# Mutating a nanobody against a hydrogenase maturation protease

Target, a hydrogenase maturation protease from a Gammaproteobacteria bacterium: MKRVICLGSYQGNDVVAWRLADALQRGAEQRGDFEVLRCASPAQMLSLCAGTTALIVIDATPDLPPGCVRRVSEAELAGRPDCYPGCSSHGVDLLTALGVARALGDLPTRFAILGLGVGDGEPEQLVRHSLPAVLAELEKI

Starting nanobody: EVQLVESGGGLVQTGDSLRLSCAASGSLFDIISMAWFRQAPGKQRELVARVVSDGDTKYADFAKVRFTISRDTAKQTVYLQMSSLRPEDTAVYYCAVFNVDSRYWGQGTQVTVSS

Folding the sequences together gives this model.
């Protein structure tokens, strides 16, 4: 079972991640080969990593174009400003949670972080643009 | 309404090649991936190969050397070139297309490889 964890909230720019989770849930019901979870923080995410063969974490990334989806490396999350400044709203806290999950043996080897571009656009429109890219990454993992 | 139509199956001998074709008809938007699966008698359906909309491919271990998946995006068609066929490749081969909304299956085409 593949798992997608959407880091977000119902407010601010992070709302797009949870609206994307709503759209992914419809696909999950149709396909049955993945599940979608929401969480509000990397600390909460830690309890959600175990028991899966493949994991995607989606995090709002303000400096990507709205609706854009791209893989983000852990090096980029650790990022000095020269490498990828401001690429994640949860950056270092996400790295810390991933490190703990890995130490506990809860992080599958098939794992990716997707940055989701956010901005002033309508959340549903941003989700429509990003959904195909997220599903394509889910197919590849 | 989307329909998938497979063709190219049949009875062949060990060592032969076959090319399977699957055409999608109707309005099929936002295709994510196209794939071939197979099901031998008494076995579960298994992935043979898939291609993602960006061109990324994946093959089952048994297919990596002998089979090639390709597609024609303009015609909404996916192909499976099978070479060096063996009796254990005998199965019904199914086309599958995944878009943002759903998964679609073809009716299947029989491939039989004799000794």
């Amino acid at each position: 079972m593949k798992r997608v964890i959407c880091l977000g909230s119902y407010q601010g720019n992070d709302v797009v991640a949870w609206r994307l989770a709503d759209a992914l849930q419809r696909g999950a019901e149709q396909r049955g080969d993945f599940e979608v979870l929401r969480c509000a923080s990397p600390a909460q995410m830690l309890s959600l990593c175990a028991g899966t063969t493949a994991l995607i974490v989606i995090d709002a990334t303000p400096d990507l174009p709205p609706g854009c989806v791209r893989r983000v490396s852990e090096a980029e999350l650790a990022g000095r400003p020269d490498c990828y400044p401001g690429c994640s709203s949860h950056g270092v806290d996400l790295l810390t949670a991933l490190g703990v999950a890995r130490a506990l043996g809860d992080l599958p080897t098939r794992f990716a972080i997707l940055g989701l571009g956010v901005g002033d656009g309508e959340p549903e429109q941003l989700v429509r643009h990003s959904l195909p890219a997220v599903l394509a990454e889910l197919e590849k993992i | 309404e989307v329909q998938l139509v497979e063709s190219g199956g049949g009875l062949v001998q060990t060592g032969d090649s076959l090319r399977l074709s699957c055409a999608a008809s109707g309005s099929l938007f936002d295709i994510i991936s196209m794939a071939w699966f197979r099901q031998a008698p008494g076995k579960q359906r298994e992935l043979v190969a898939r291609v993602v909309s960006d061109g990324d491919t994946k093959y089952a271990d048994f297919a990596k050397v002998r089979f090639t998946i390709s597609r024609d995006t303009a015609k909404q068609t996916v192909y499976l070139q099978m070479s060096s066929l063996r009796p254990e490749d005998t199965a019904v081969y199914y086309c599958a297309v995944f878009n943002v909304d759903s998964r679609y299956w073809g009716q299947g085409t029989q491939v039989t490889v004799s000794s």

The site centers on the target's C-terminal helix, where Leu131, Pro132, Leu135 and Ala136 form a nonpolar patch next to Glu137, Glu139 and Lys140. Nearby are Gln30 and Arg31 on another helix, and Asp33 on a loop. Numbering is sequential along each chain and follows no antibody scheme.

All structures and binding outcomes here are computer predictions, not laboratory measurements. Each variant is made from, and compared with, the best design so far, which I call the template. Mutations are always in the nanobody.

## Lys58Gln

Lys58 in CDR2 sits near the target's Arg110, another positive charge. Changing it to Gln is computed to be unfavorable, so the template stays.

Gln58 rests against the target's Lys140 and hydrogen-bonds to its backbone, while the nanobody's Arg50 and Asp56 gain salt bridges. That looks attractive, but Val100 in CDR3 loses touch with the target's Pro132, which may offset the gains.

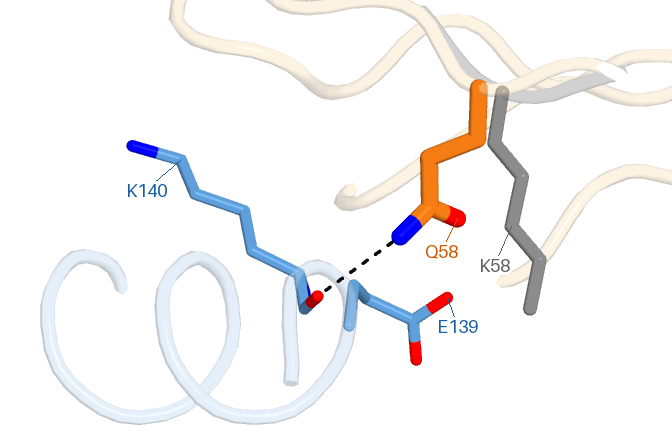
Lys58Gln near target Glu139 and Lys140, with the old side chain gray, the new one orange and target residues blue. Each close-up shows one of several predicted models, with close polar atoms joined by dashes; only those that persist from model to model count as bonds in the text.

## Asp101Ile and Arg103Gly

In CDR3, Asp101 grazes the target's Gln30, and Arg103 forms a salt bridge with target Asp33 while lying near Arg31. The variant scores far below the template and is dropped.

No reliable binding mode emerges. Losing the bridge is a plausible cause, though Ile101 could also be responsible.

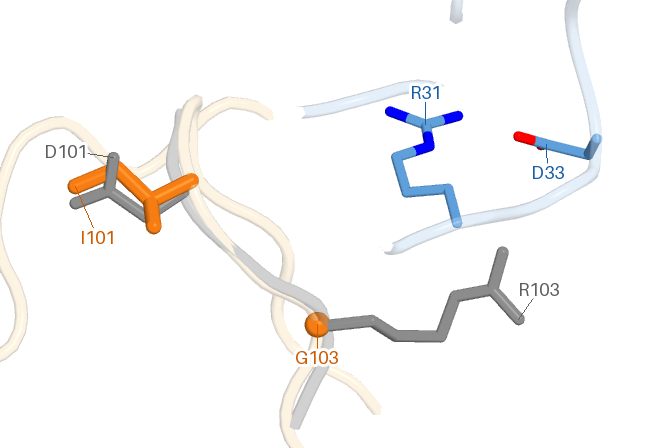
Asp101Ile and Arg103Gly, overlaid on the template's pose, near target Arg31 and Asp33.

## Phe98Tyr and Ser102Gly

Phe98 in CDR3 leans on the target's Glu139, while Ser102 makes no lasting contact. This pair is predicted to boost binding and becomes the template.

Tyr98 keeps the Glu139 contact and also reaches target Arg31, lying against it and forming a hydrogen bond. Gly102 stays clear of the target, and the nanobody's Arg103 loses its Asp33 bridge. Either the added reach or a more flexible loop could explain the gain.

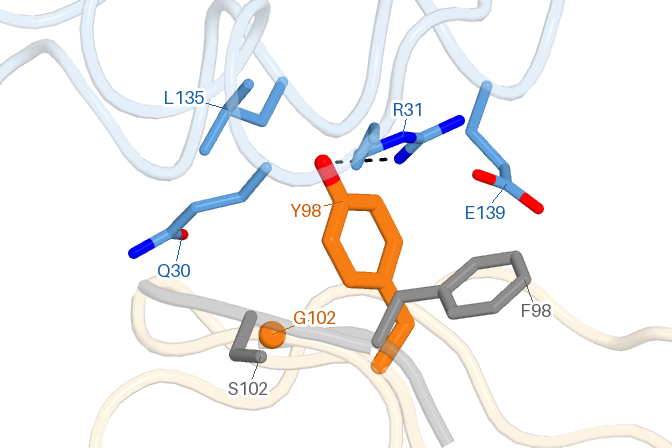
Phe98Tyr and Ser102Gly with target Gln30, Arg31, Leu135 and Glu139.

## Asp101Tyr and Arg103Met

Asp101 still only brushes the target's Gln30, and Arg103 now just sits near the like-charged target Arg31. By the score, this variant is far inferior, and it is discarded.

The model finds no convincing placement. The template already lacks the Asp33 bridge, so its loss cannot be the explanation. Perhaps CDR3 needs one or both charges for its shape.

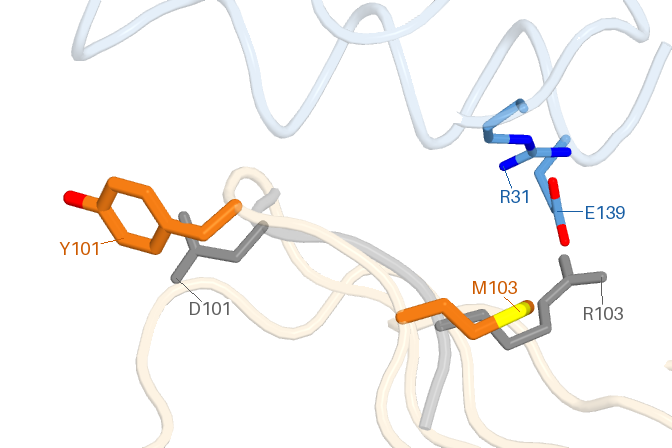
Asp101Tyr and Arg103Met near target Arg31 and Glu139.

## Arg50Tyr and Asp56Pro

In CDR2, Arg50 lies against the target's Glu139 and hydrogen-bonds to its backbone, while Asp56 touches target Lys140. The calculation strongly disfavors the pair, leaving the template unchanged.

The docking becomes uncertain. Tyr removes a positive charge beside an acidic residue, and Pro may distort the loop; either could be enough.

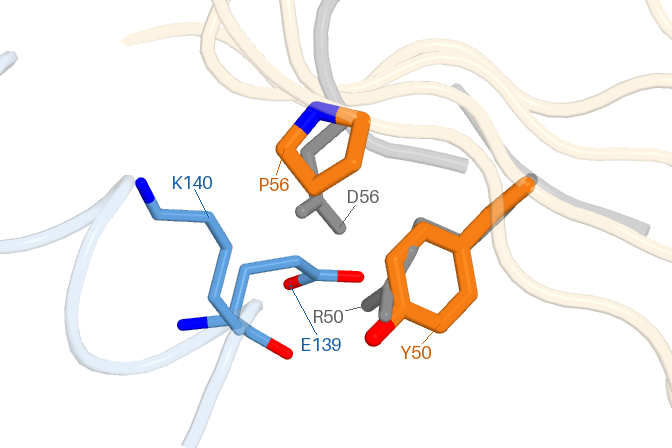
Arg50Tyr and Asp56Pro, overlaid on the template's pose, near target Glu139 and Lys140.

## Ser53Gly

Ser53 in CDR2 makes only glancing contact with the target's Ala136. Gly here is predicted to diminish binding sharply and is not kept.

Gly53 has no persistent contact, and the nanobody's Ser33 and Arg50 both stop packing against target Glu139. I infer that Ser53 helps hold the loop in a shape that positions other residues.

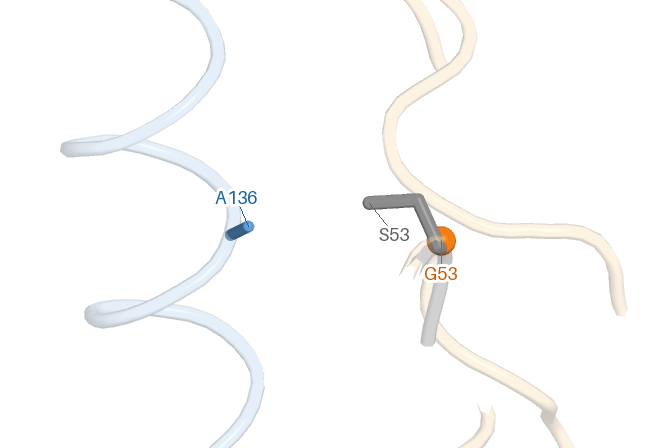
Ser53Gly beside target Ala136.

## Ile32Ser and Ser33Tyr

In CDR1, Ile32 covers the target's Leu135 and Ala136, and Ser33 hydrogen-bonds to target Glu139. These mutations are computed to be highly unfavorable and are set aside.

No dependable complex is predicted. Ser32 offers little to a nonpolar patch, and Tyr33 may be too large for the space beside Glu139.

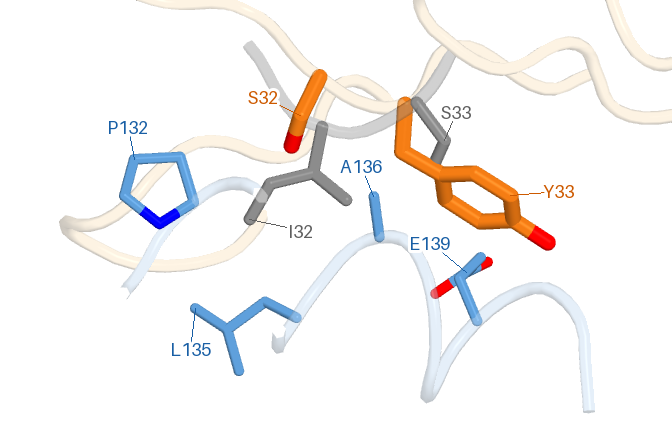
Ile32Ser and Ser33Tyr, overlaid on the template's pose, with target Pro132, Leu135, Ala136 and Glu139.

## Tyr98Leu

Tyr98 contacts the target's Arg31 and Glu139, with a hydrogen bond to the former. The Leu variant scores above the template and replaces it.

Leu98 touches both residues without the hydrogen bond, so that bond is evidently dispensable. The nanobody's Arg103 also regains its bridge to target Asp33. A smaller nonpolar side chain may fit better against the hydrocarbon stems of these charged residues, letting CDR3 settle.

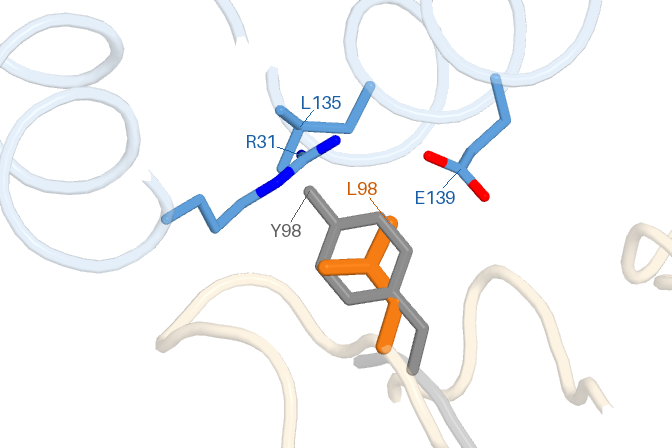
Tyr98Leu with target Arg31, Leu135 and Glu139.

## Val52Ile and Gly102Arg

Val52 in CDR2 rests on the target's Ala136, and Gly102 in CDR3 skims target Gln30. The pair is far inferior by the score, so the template stands.

Ile52 spreads onto target Glu139 and Lys140, but the nanobody's Ser33 loses its packing with Glu139. Arg102 only grazes target Gln30 and Arg31. Crowding at position 52 and charge repulsion at 102 are both possible causes.

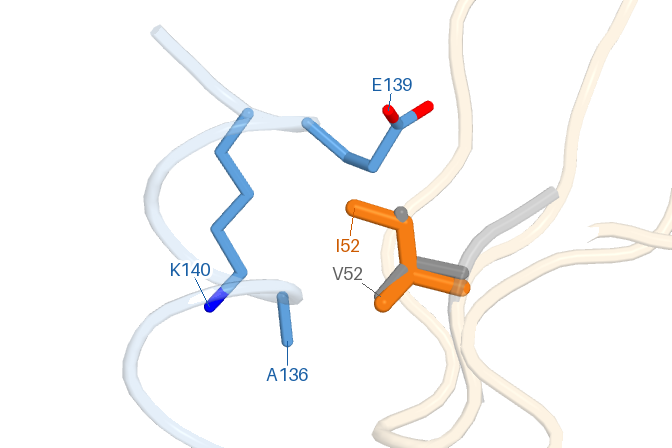
Val52Ile with target Ala136, Glu139 and Lys140.

## Thr57Ile and Lys58Gln

Thr57 in CDR2 has no consistent target contact, and Lys58 sits near the target's Arg110. The calculation favors this pair, making it the new template.

Ile57 also stays off the target. Gln58 removes the like-charge pairing and hydrogen-bonds to the backbone of target Lys140. The nanobody's Arg50 gains a salt bridge with target Glu139, and its Asp54 now packs against Lys140. Since Lys58Gln alone was disfavored earlier, the difference may come from Ile57, the altered CDR3, or both.

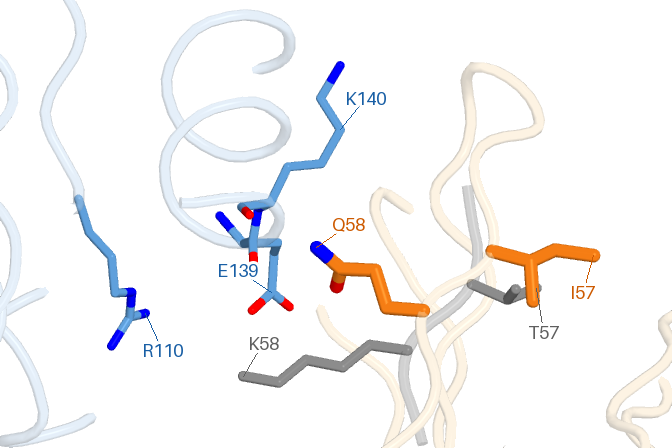
Thr57Ile and Lys58Gln with target Arg110, Glu139 and Lys140.

## Ile32Phe and Leu98Glu

Ile32 covers the target's Pro132, Leu135 and Ala136, while Leu98 touches target Arg31 and Glu139. This combination is predicted to diminish binding greatly and is rejected.

The nanobody has no well-defined placement. Phe may overfill the patch, and Glu98 would put a negative charge next to Glu139.

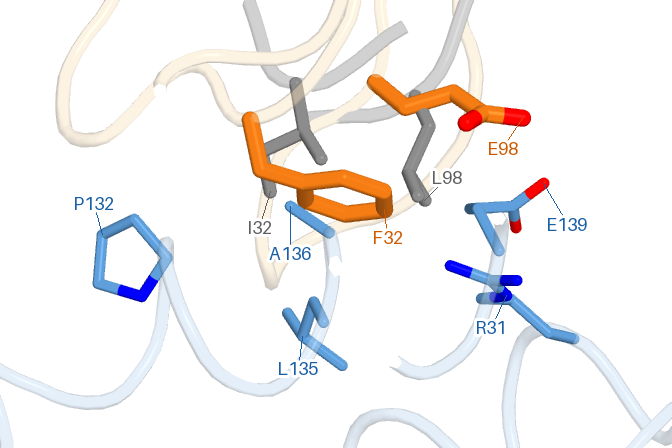
Ile32Phe and Leu98Glu with target Arg31, Pro132, Leu135, Ala136 and Glu139.

## Arg50Tyr and Leu98Phe

Arg50 now holds the target's Glu139 by packing, a backbone hydrogen bond and a salt bridge. Leu98 touches the same residue and target Arg31. The variant scores well below the template, which is retained.

Again the pose is unreliable. The starting design docked with Phe98, so Tyr50, which cannot form the bridge, is the likelier culprit.

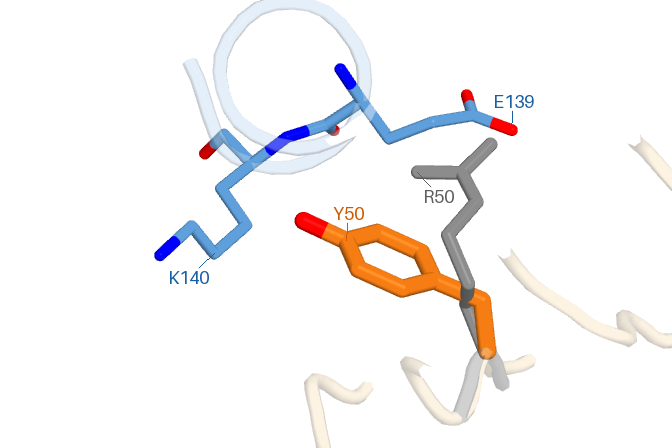
Arg50Tyr, overlaid on the template's pose, near target Glu139 and Lys140.

## Ile32Met and Leu98Gln

Ile32 sits on the target's nonpolar patch, and Leu98 against target Arg31 and Glu139. The pair is heavily disfavored by the calculation and goes no further.

No trustworthy complex appears. Met is nonpolar but lacks Ile's compact branching, and Gln makes position 98 polar. Either could loosen the fit.

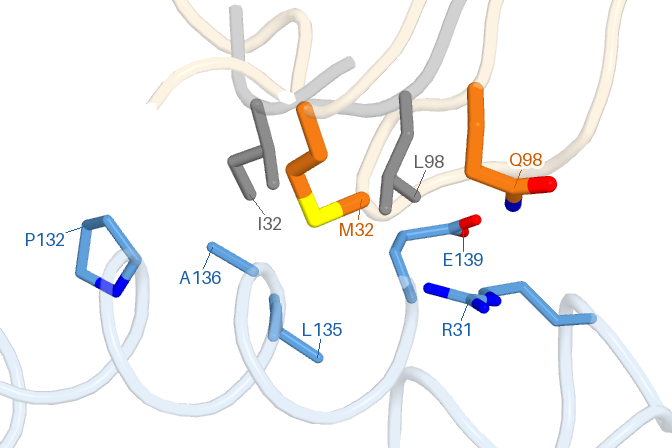
Ile32Met and Leu98Gln with target Arg31, Pro132, Leu135, Ala136 and Glu139.

## Asp54Trp and Arg103Gln

Asp54 in CDR2 forms a salt bridge with the target's Lys140, close to Glu137. Arg103 bridges to target Asp33 and Glu139, lies against Arg31 and makes a backbone hydrogen bond with Gln30. The variant is computed to be very unfavorable, and the template carries on.

The model cannot dock it with confidence, plausibly because charge pairs disappear from both CDR2 and CDR3.

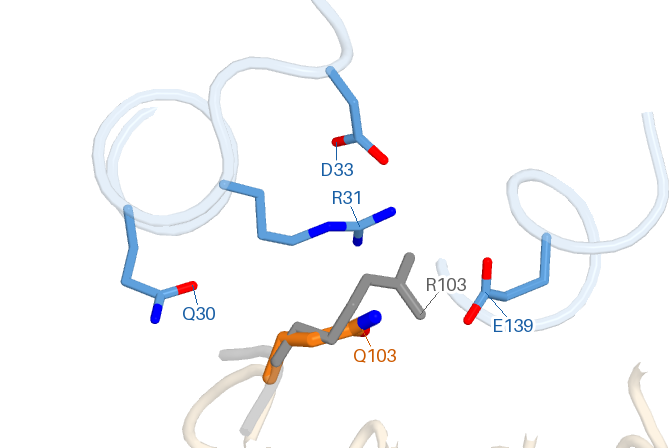
Arg103Gln, overlaid on the template's pose, with target Gln30, Arg31, Asp33 and Glu139.

## Asp56Gln

Asp56 lies against the target's Lys140. The Gln variant scores about level with the template and is not adopted.

Gln56 keeps that contact, suggesting that a charge is optional here. The nanobody's Arg50 loses its backbone hydrogen bond to target Glu139, and Arg103 its packing on target Arg31, at no evident cost.

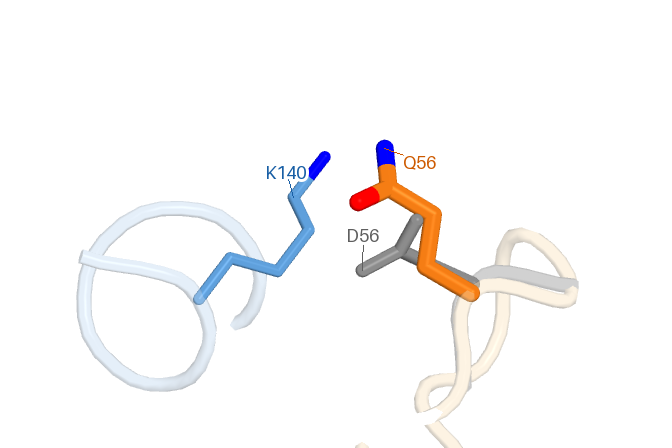
Asp56Gln beside target Lys140.

## What this target wants from a binder

The best design carries Thr57Ile, Lys58Gln, Phe98Leu and Ser102Gly. It scores far above the start, with a confidently predicted interface.

Final nanobody: EVQLVESGGGLVQTGDSLRLSCAASGSLFDIISMAWFRQAPGKQRELVARVVSDGDIQYADFAKVRFTISRDTAKQTVYLQMSSLRPEDTAVYYCAVLNVDGRYWGQGTQVTVSS

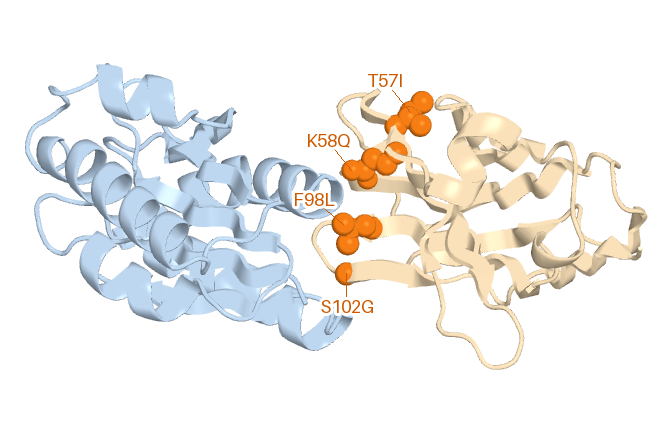
The final complex, with the target pale blue, the nanobody pale orange and side chains that differ from the start as orange spheres.

The predictions favor compact nonpolar side chains on the target's C-terminal helix: the nanobody's Ile32 over Pro132, Leu135 and Ala136, Val100 over Leu131, Pro132 and Leu135, and Val52 on Ala136 and Lys140. At position 98, against target Arg31 and Glu139, they prefer Leu to Tyr.

Around that core, they favor matched polar partners. Target Glu139 is held by the nanobody's small Ser33 and positive Arg50 and Arg103, with Arg103 also reaching target Asp33. Target Lys140 pairs with the nanobody's acidic Asp54, and its backbone with Gln58, which is favored only in the later design with Ile57. Position 56 accepts Asp or Gln.

The calculations argue against Gly at nanobody position 53. They also discourage replacing Ile32, Arg50 or Arg103, adding bulk at 33 or 52, and putting Glu or Gln at 98, although those warnings come from paired mutations and are less certain.